The target is RNA 2',3'-cyclic phosphodiesterase from Desulfobacter.

Target sequence: MDSEKKMKDNPTIRCFIAIILDERTKRQLSRVQAAIRSTGIHAGWPSAQNFHLTLKFLGNISVQTLPCIKTKLSEAVANKARFNITFNRLGVFPNARHPKVIWIGPDKINPEIVALHQDIDSNLNRCHPFVKEKRFSPHITLSRVRYYAKPGTLNKALNVKTDAIEIAVNQIHLIESRLYSSGAVHSSLFCAGLKSSRRLQPWGKS

Starting nanobody, numbered sequentially along the chain: QVQLVESGGGLVQAEGSLRLSCLVSGDTSNVFFMGWYRQAPGKQREFVARILLNGNTDYADSVRGRFTISKDNSKKTLYLQMGSLQPEDTAVYYCRLLALNSYWGQGTQVTVSS

The two are predicted to dock like this:
Amino acid sequence: MDSEKKMKDNPTIRCFIAIILDERTKRQLSRVQAAIRSTGIHAGWPSAQNFHLTLKFLGNISVQTLPCIKTKLSEAVANKARFNITFNRLGVFPNARHPKVIWIGPDKINPEIVALHQDIDSNLNRCHPFVKEKRFSPHITLSRVRYYAKPGTLNKALNVKTDAIEIAVNQIHLIESRLYSSGAVHSSLFCAGLKSSRRLQPWGKS
Amino acid sequence: QVQLVESGGGLVQAEGSLRLSCLVSGDTSNVFFMGWYRQAPGKQREFVARILLNGNTDYADSVRGRFTISKDNSKKTLYLQMGSLQPEDTAVYYCRLLALNSYWGQGTQVTVSS
Repeated sequence: MDSEKKMKDNPTIRCFIAIILDERTKRQLSRVQAAIRSTGIHAGWPSAQNFHLTLKFLGNISVQTLPCIKTKLSEAVANKARFNITFNRLGVFPNARHPKVIWIGPDKINPEIVALHQDIDSNLNRCHPFVKEKRFSPHITLSRVRYYAKPGTLNKALNVKTDAIEIAVNQIHLIESRLYSSGAVHSSLFCAGLKSSRRLQPWGKS
Repeated sequence: QVQLVESGGGLVQAEGSLRLSCLVSGDTSNVFFMGWYRQAPGKQREFVARILLNGNTDYADSVRGRFTISKDNSKKTLYLQMGSLQPEDTAVYYCRLLALNSYWGQGTQVTVSS
């Protein structure tokens, strides 16, 4: 343990905790993204393979931290039932005056995802002193605005028709992010599953 | 328990090549990464190369472009192909496997003569 802390050139990885989306959900998000793109806004457009719901950014961490992270992620979800969250509202970060990111998210607070985020945050801080997020706003990034959009263009983008998208929260992943000239590539390192909500029958056990 | 046995070290002239092997035995469930480290006399053990369980590799700057890490899951063997060897590469090379615990081999000596 102590000898490993004193190793020269201990490797790091860039990573974050996220929910990975199924293919049906990615197709639904791609349709919303295409509608936004059709308004003519100048932006980067994440590929559908990279659509995700971030629960916590970790930044660059030492590989020595990985076993603790796996244990603490498992602990954070050990007693949490699987749930769904509805994404139906387009928004922008940081604000409409200086838009950098166009996203889809929930139109009201979902207590289950907020609790999940808080439990992940508190458990992982036992492994490493990560920066505490001031606010958690669950969202999926659809566009990274490059050119300052005219007010009318942004308003069009934020008002495209958006059907409700159900996001299943069944497991969480530690994702490695590598940056290439062609864009970011995300790869899962491991995951932790939430509990099934299925109950035993009242008078029998199977 | 996990056991690691390195082989393939030896004496080689500058600009030469060697291939190190690390045979892995025991329970290899929940492995996070495997890698190679080296320790020259009087120096700290330093990182050389690693491969994560998702297959992504990385290298220390001093060996990037000259060394290649790979694995063969069917043979449970980790490799380090070392090319363009220089006297500064002289060290004992260690195989490492990180699971819940960190496991190390006993090391294999690589000596590069000028």

All structures and binding effects described here are predicted by computation, not measured in a laboratory.

Problem: How does F32E, in the nanobody's CDR1, compare with the starting design?

Solution: It is far inferior by the score. F32 rests against the target's helix residues L66, P67 and K70, and against F190 on a strand. With glutamate there, no reliable binding pose is predicted. This largely hydrophobic patch probably needs the ring more than it needs a charge to pair with K70.

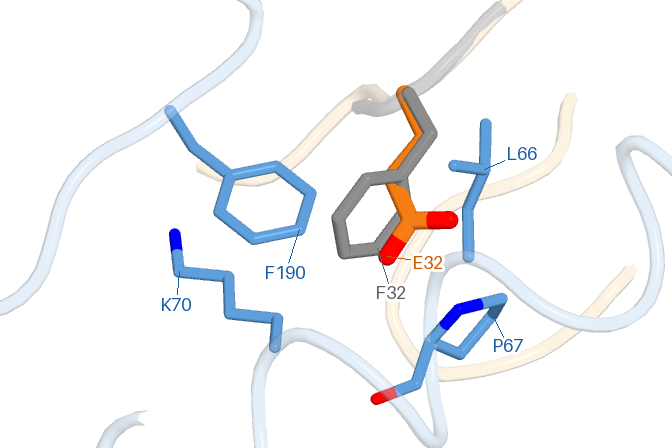
F32E beside target L66, P67, K70 and F190, with the old side chain gray, the new one orange and target residues blue. These views use one predicted model apiece and draw its polar contacts as dashes; a bond that most other predictions lack is treated as absent in the text.

Problem: What happens when the starting design takes N54I, in CDR2?

Solution: By the score, the variant is far inferior. N54 hydrogen-bonds to the target's E176 and lies against strand residues S187 and L189. Isoleucine cannot make that bond with its side chain, which may be why the complex can no longer be modelled with confidence.

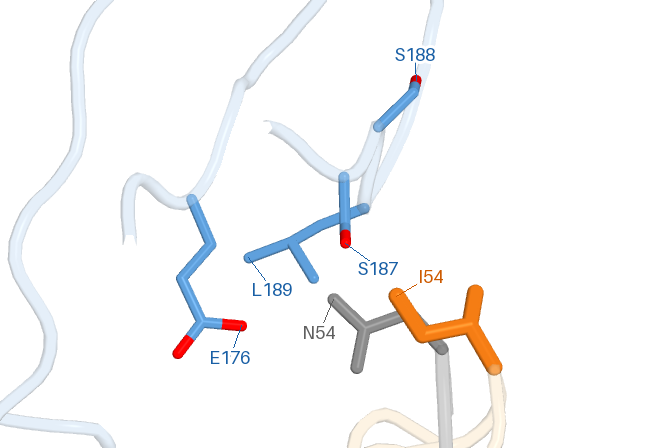
N54I with target E176, S187, S188 and L189.

Problem: How does L98E, in CDR3, fare against the starting design?

Solution: This substitution is far inferior by the score. L98 packs against the target's P67, whereas the glutamate variant has no dependable placement. A proline ring offers a carboxylate no polar partner, so a nonpolar side chain likely suits this spot.

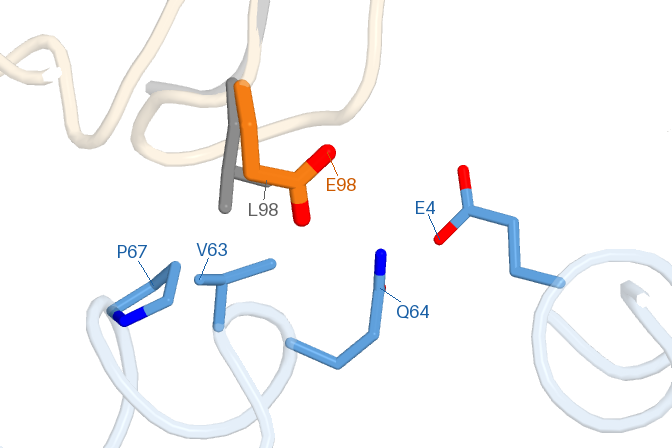
L98E near target E4, V63, Q64 and P67.

Problem: What does N54G do to CDR2 of the starting design?

Solution: The result is inferior by the score. The hydrogen bond from position 54 to the target's E176 disappears, and G54 only grazes target S188 and L189. The nanobody's L52 picks up target I13, and its N56 bonds to target S187, but these gains do not compensate. Both replacements remove the amide, suggesting that its bond to E176 matters.

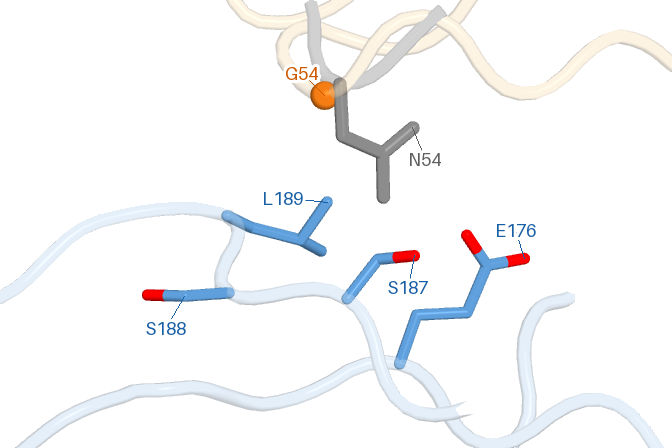
N54G with target E176, S187, S188 and L189.

Problem: How does the starting design respond to F33N, in CDR1?

Solution: The score rates the variant far inferior. F33 covers V63 on the target's helix, and with asparagine no convincing pose emerges. A small polar amide is presumably a poor substitute for an aromatic ring against valine.

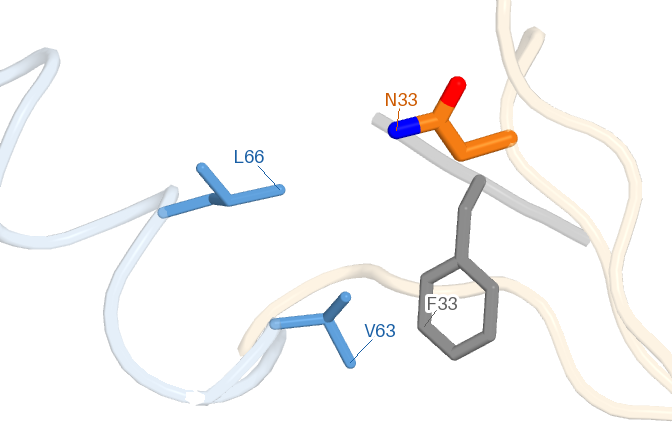
F33N beside target V63 and L66.

Problem: What is the effect of L52E, in CDR2 of the starting design?

Solution: It comes out far inferior by the score. L52 meets the target's L189 in a leucine-to-leucine contact, while the variant's position on the target is uncertain. Glutamate would bring charge to a hydrophobic spot near the target's acidic E176, and either feature could be costly.

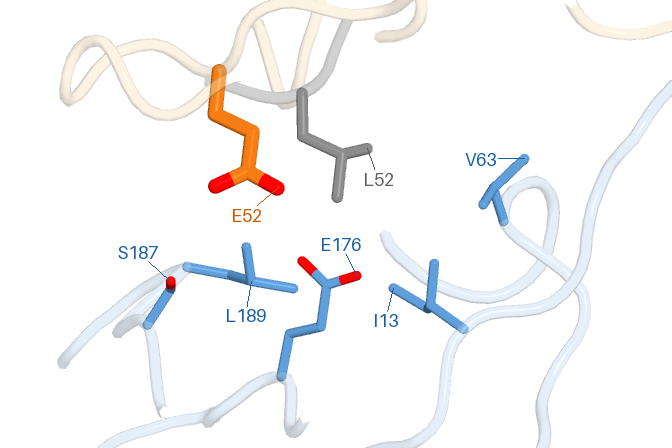
L52E among target I13, V63, E176, S187 and L189.

Problem: Where does S102P, in CDR3, stand relative to the starting design?

Solution: By the score, it is far inferior. S102 only brushes the target's E4, yet the proline variant yields no trustworthy pose. So faint a contact does not explain the result, though proline might distort the loop's backbone.

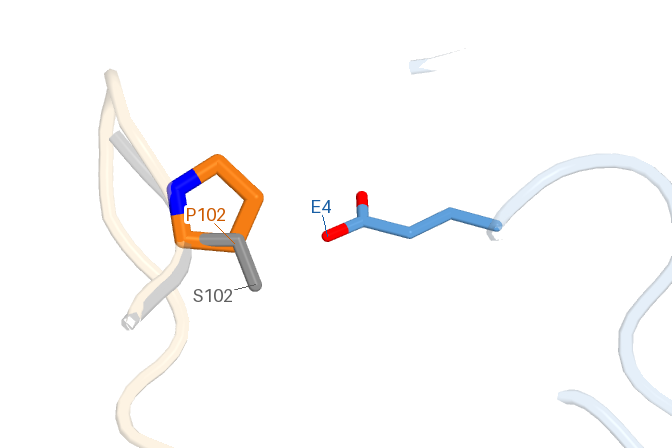
S102P near target E4.

Problem: How does the starting design fare with N56R/S102N, in CDR2 and CDR3?

Solution: The pair is far inferior by the score. N56 hydrogen-bonds to the target's E176 and packs against it and R178, while nanobody S102 hardly reaches target E4. The variant cannot be placed reliably. A long, positive arginine may fit badly beside R178, but this step cannot separate the two substitutions.

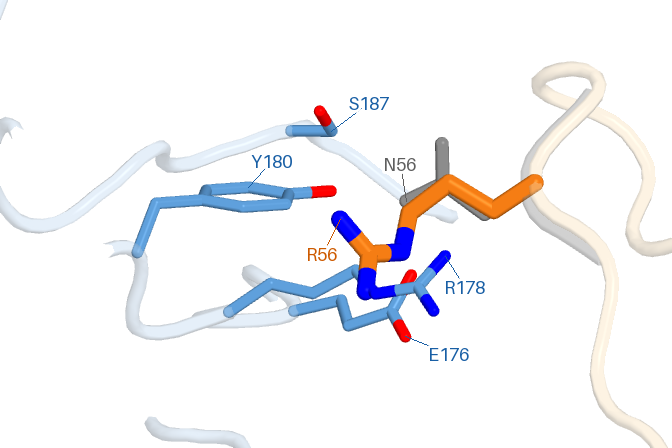
N56R with target E176, R178, Y180 and S187.

Problem: What follows from N30Y/L52F, in CDR1 and CDR2 of the starting design?

Solution: The score places this combination far inferior. Originally, N30 hydrogen-bonds to the target's K70 and L52 lies against target L189. With two aromatic rings in their place, no clear pose is predicted. Added bulk may crowd either site, and neither substitution can be blamed alone.

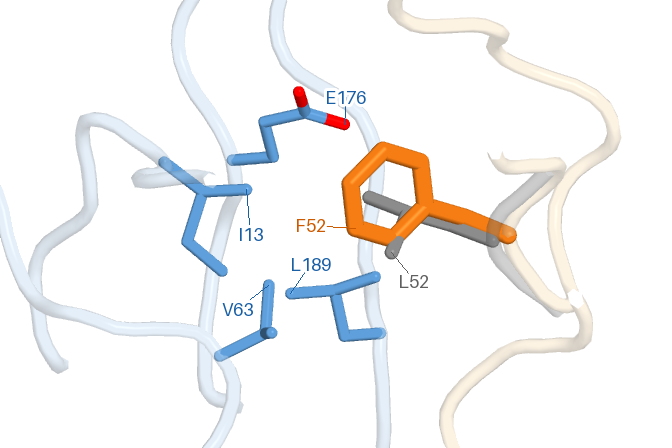
L52F among target I13, V63, E176 and L189.

Problem: How does R50L, in CDR2, compare with the starting design?

Solution: It is superior by the score and becomes the running best. R50 packs against the target's P11 and forms a salt bridge with E176, but it also sits close to the like-charged target R178. L50 keeps the P11 contact and adds target V63, while the nanobody's L52 now reaches target I13. Broader hydrophobic packing and relief from repulsion appear to outweigh the lost salt bridge.

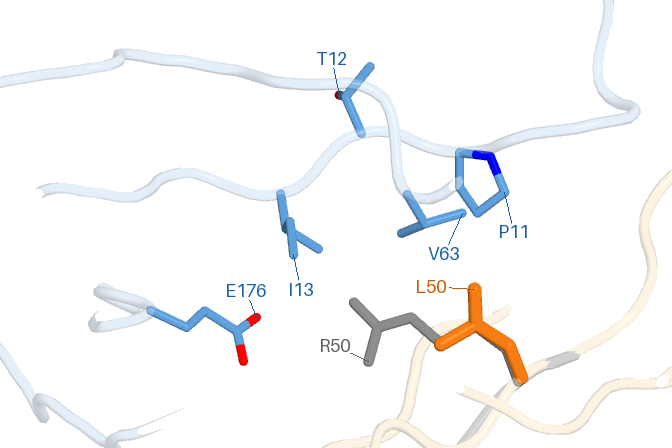
R50L with target P11, T12, I13, V63 and E176.

Problem: With R50L carried forward, what does R96S do in CDR3?

Solution: The variant is far inferior to the running best by the score. R96 hydrogen-bonds to Q64 on the target's helix, and with serine the binding pose is unresolved. Serine is polar, but probably too short to span the same gap.

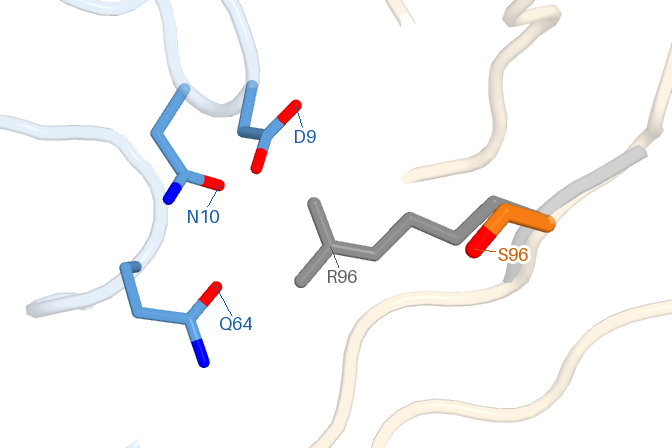
R96S near target D9, N10 and Q64.

Problem: How does N30E/L100F, in CDR1 and CDR3, change the running best?

Solution: By the score, the pair is superior, and both substitutions join R50L in the running best. In the preceding design, N30 makes only a faint contact with the target's K70, and L100 has no consistent partner. Now E30 forms a salt bridge with K70, and F100 packs against target P67. Charge pairing and added nonpolar contact are both plausible benefits, but their shares are unknown.

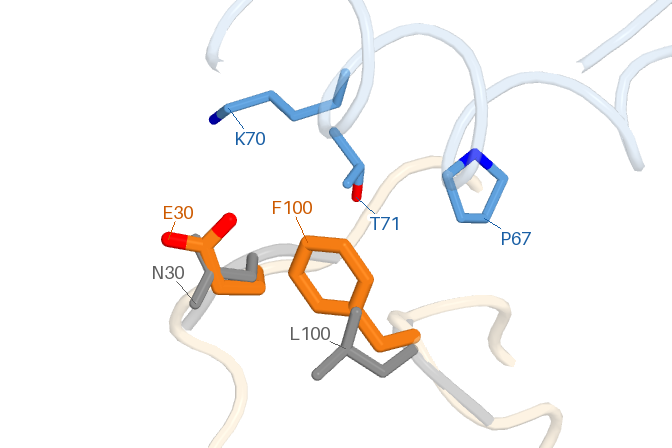
N30E/L100F beside target P67, K70 and T71.

Problem: What happens when L50R returns arginine to CDR2 in the running best?

Solution: The reversal is far inferior by the score. L50 lies against the target's P11 and V63. With R50, the nanobody shifts to a different pose, where the arginine forms a salt bridge with target D119 and the nanobody's L52 loses target I13. This supports the inference from the earlier step that leucine fits the original site better.

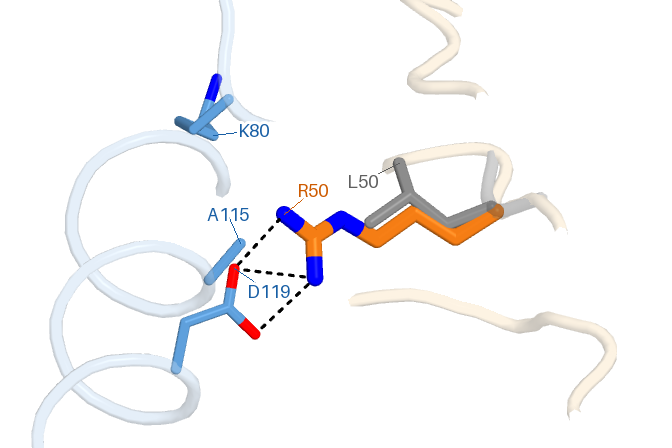
L50R with target K80, A115 and D119.

Problem: How does F100Y, in CDR3, compare with the running best?

Solution: The score finds it far inferior. F100 packs against the target's P67, while the tyrosine variant has no credible pose. The only addition is a hydroxyl, which may lack room or a polar partner, although the contacts do not account for so large an effect.

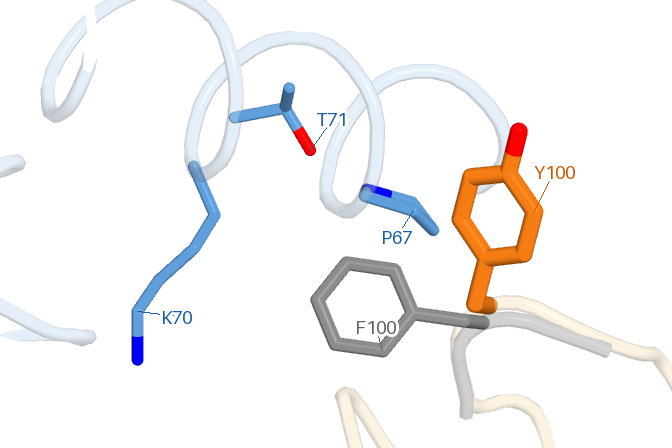
F100Y beside target P67, K70 and T71.

Problem: What does L53S, in CDR2, do to the running best?

Solution: It is superior by the score and is kept. L53 only skims the target's L189 and F190, whereas S53 hydrogen-bonds to the backbone of L189. The nanobody's E30 and F100 also gain packing against target K70. A small hydroxyl seems better suited to this strand's backbone than a loosely seated leucine.

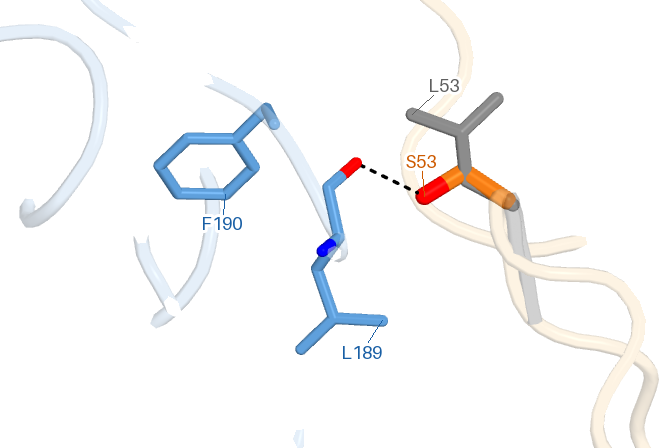
L53S with target L189 and F190.

Problem: How does the running best, now including L53S, respond to R96L in CDR3?

Solution: By the score, the variant is far inferior. R96 here hydrogen-bonds to both N10, in a target loop, and target Q64. With leucine, no dependable pose is found. Since serine also fares poorly, the position appears to need both reach and hydrogen-bond donors.

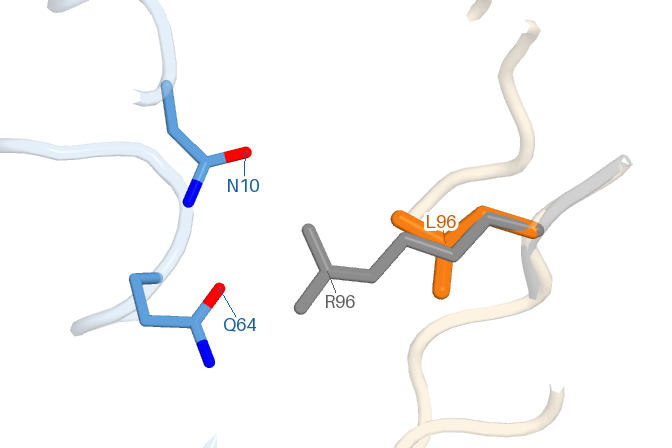
R96L near target N10 and Q64.

The best design overall carries N30E/R50L/L53S/L100F. It is far superior to the starting design by the score, and its interface is predicted with confidence.

Final nanobody: QVQLVESGGGLVQAEGSLRLSCLVSGDTSEVFFMGWYRQAPGKQREFVALILSNGNTDYADSVRGRFTISKDNSKKTLYLQMGSLQPEDTAVYYCRLLAFNSYWGQGTQVTVSS

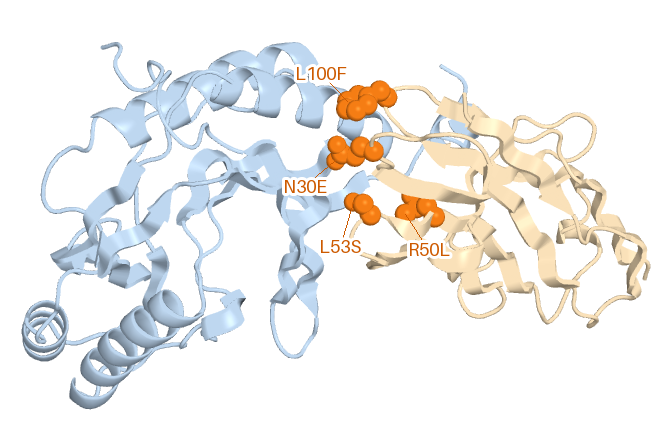
The whole final complex, with the target pale blue, the nanobody pale orange and the side chains that differ from the start as orange spheres.

For this target, the predictions favor a hydrophobic center supported by well-placed polar groups. The nanobody's F32, F33 and L98 cover the target's helix from V63 to K70, with F32 also reaching target F190. Leucines at nanobody positions 50 and 52 extend that cover to target P11, I13 and L189. Glutamate at 30 and phenylalanine at 100, favored as a pair, both end up against target K70.

The favored polar groups on the nanobody are a small hydroxyl at 53 for the backbone of target L189, an amide at 54 for target E176, and a long arginine at 96 for target N10 and Q64. The nanobody's N56 also bonds to E176, though it is never changed alone.

The predictions argue against acidic side chains at nanobody positions 32, 52 and 98, asparagine at 33, arginine at 50, tyrosine at 100 and proline at 102, and against giving up the hydrogen bonds at 54 or 96.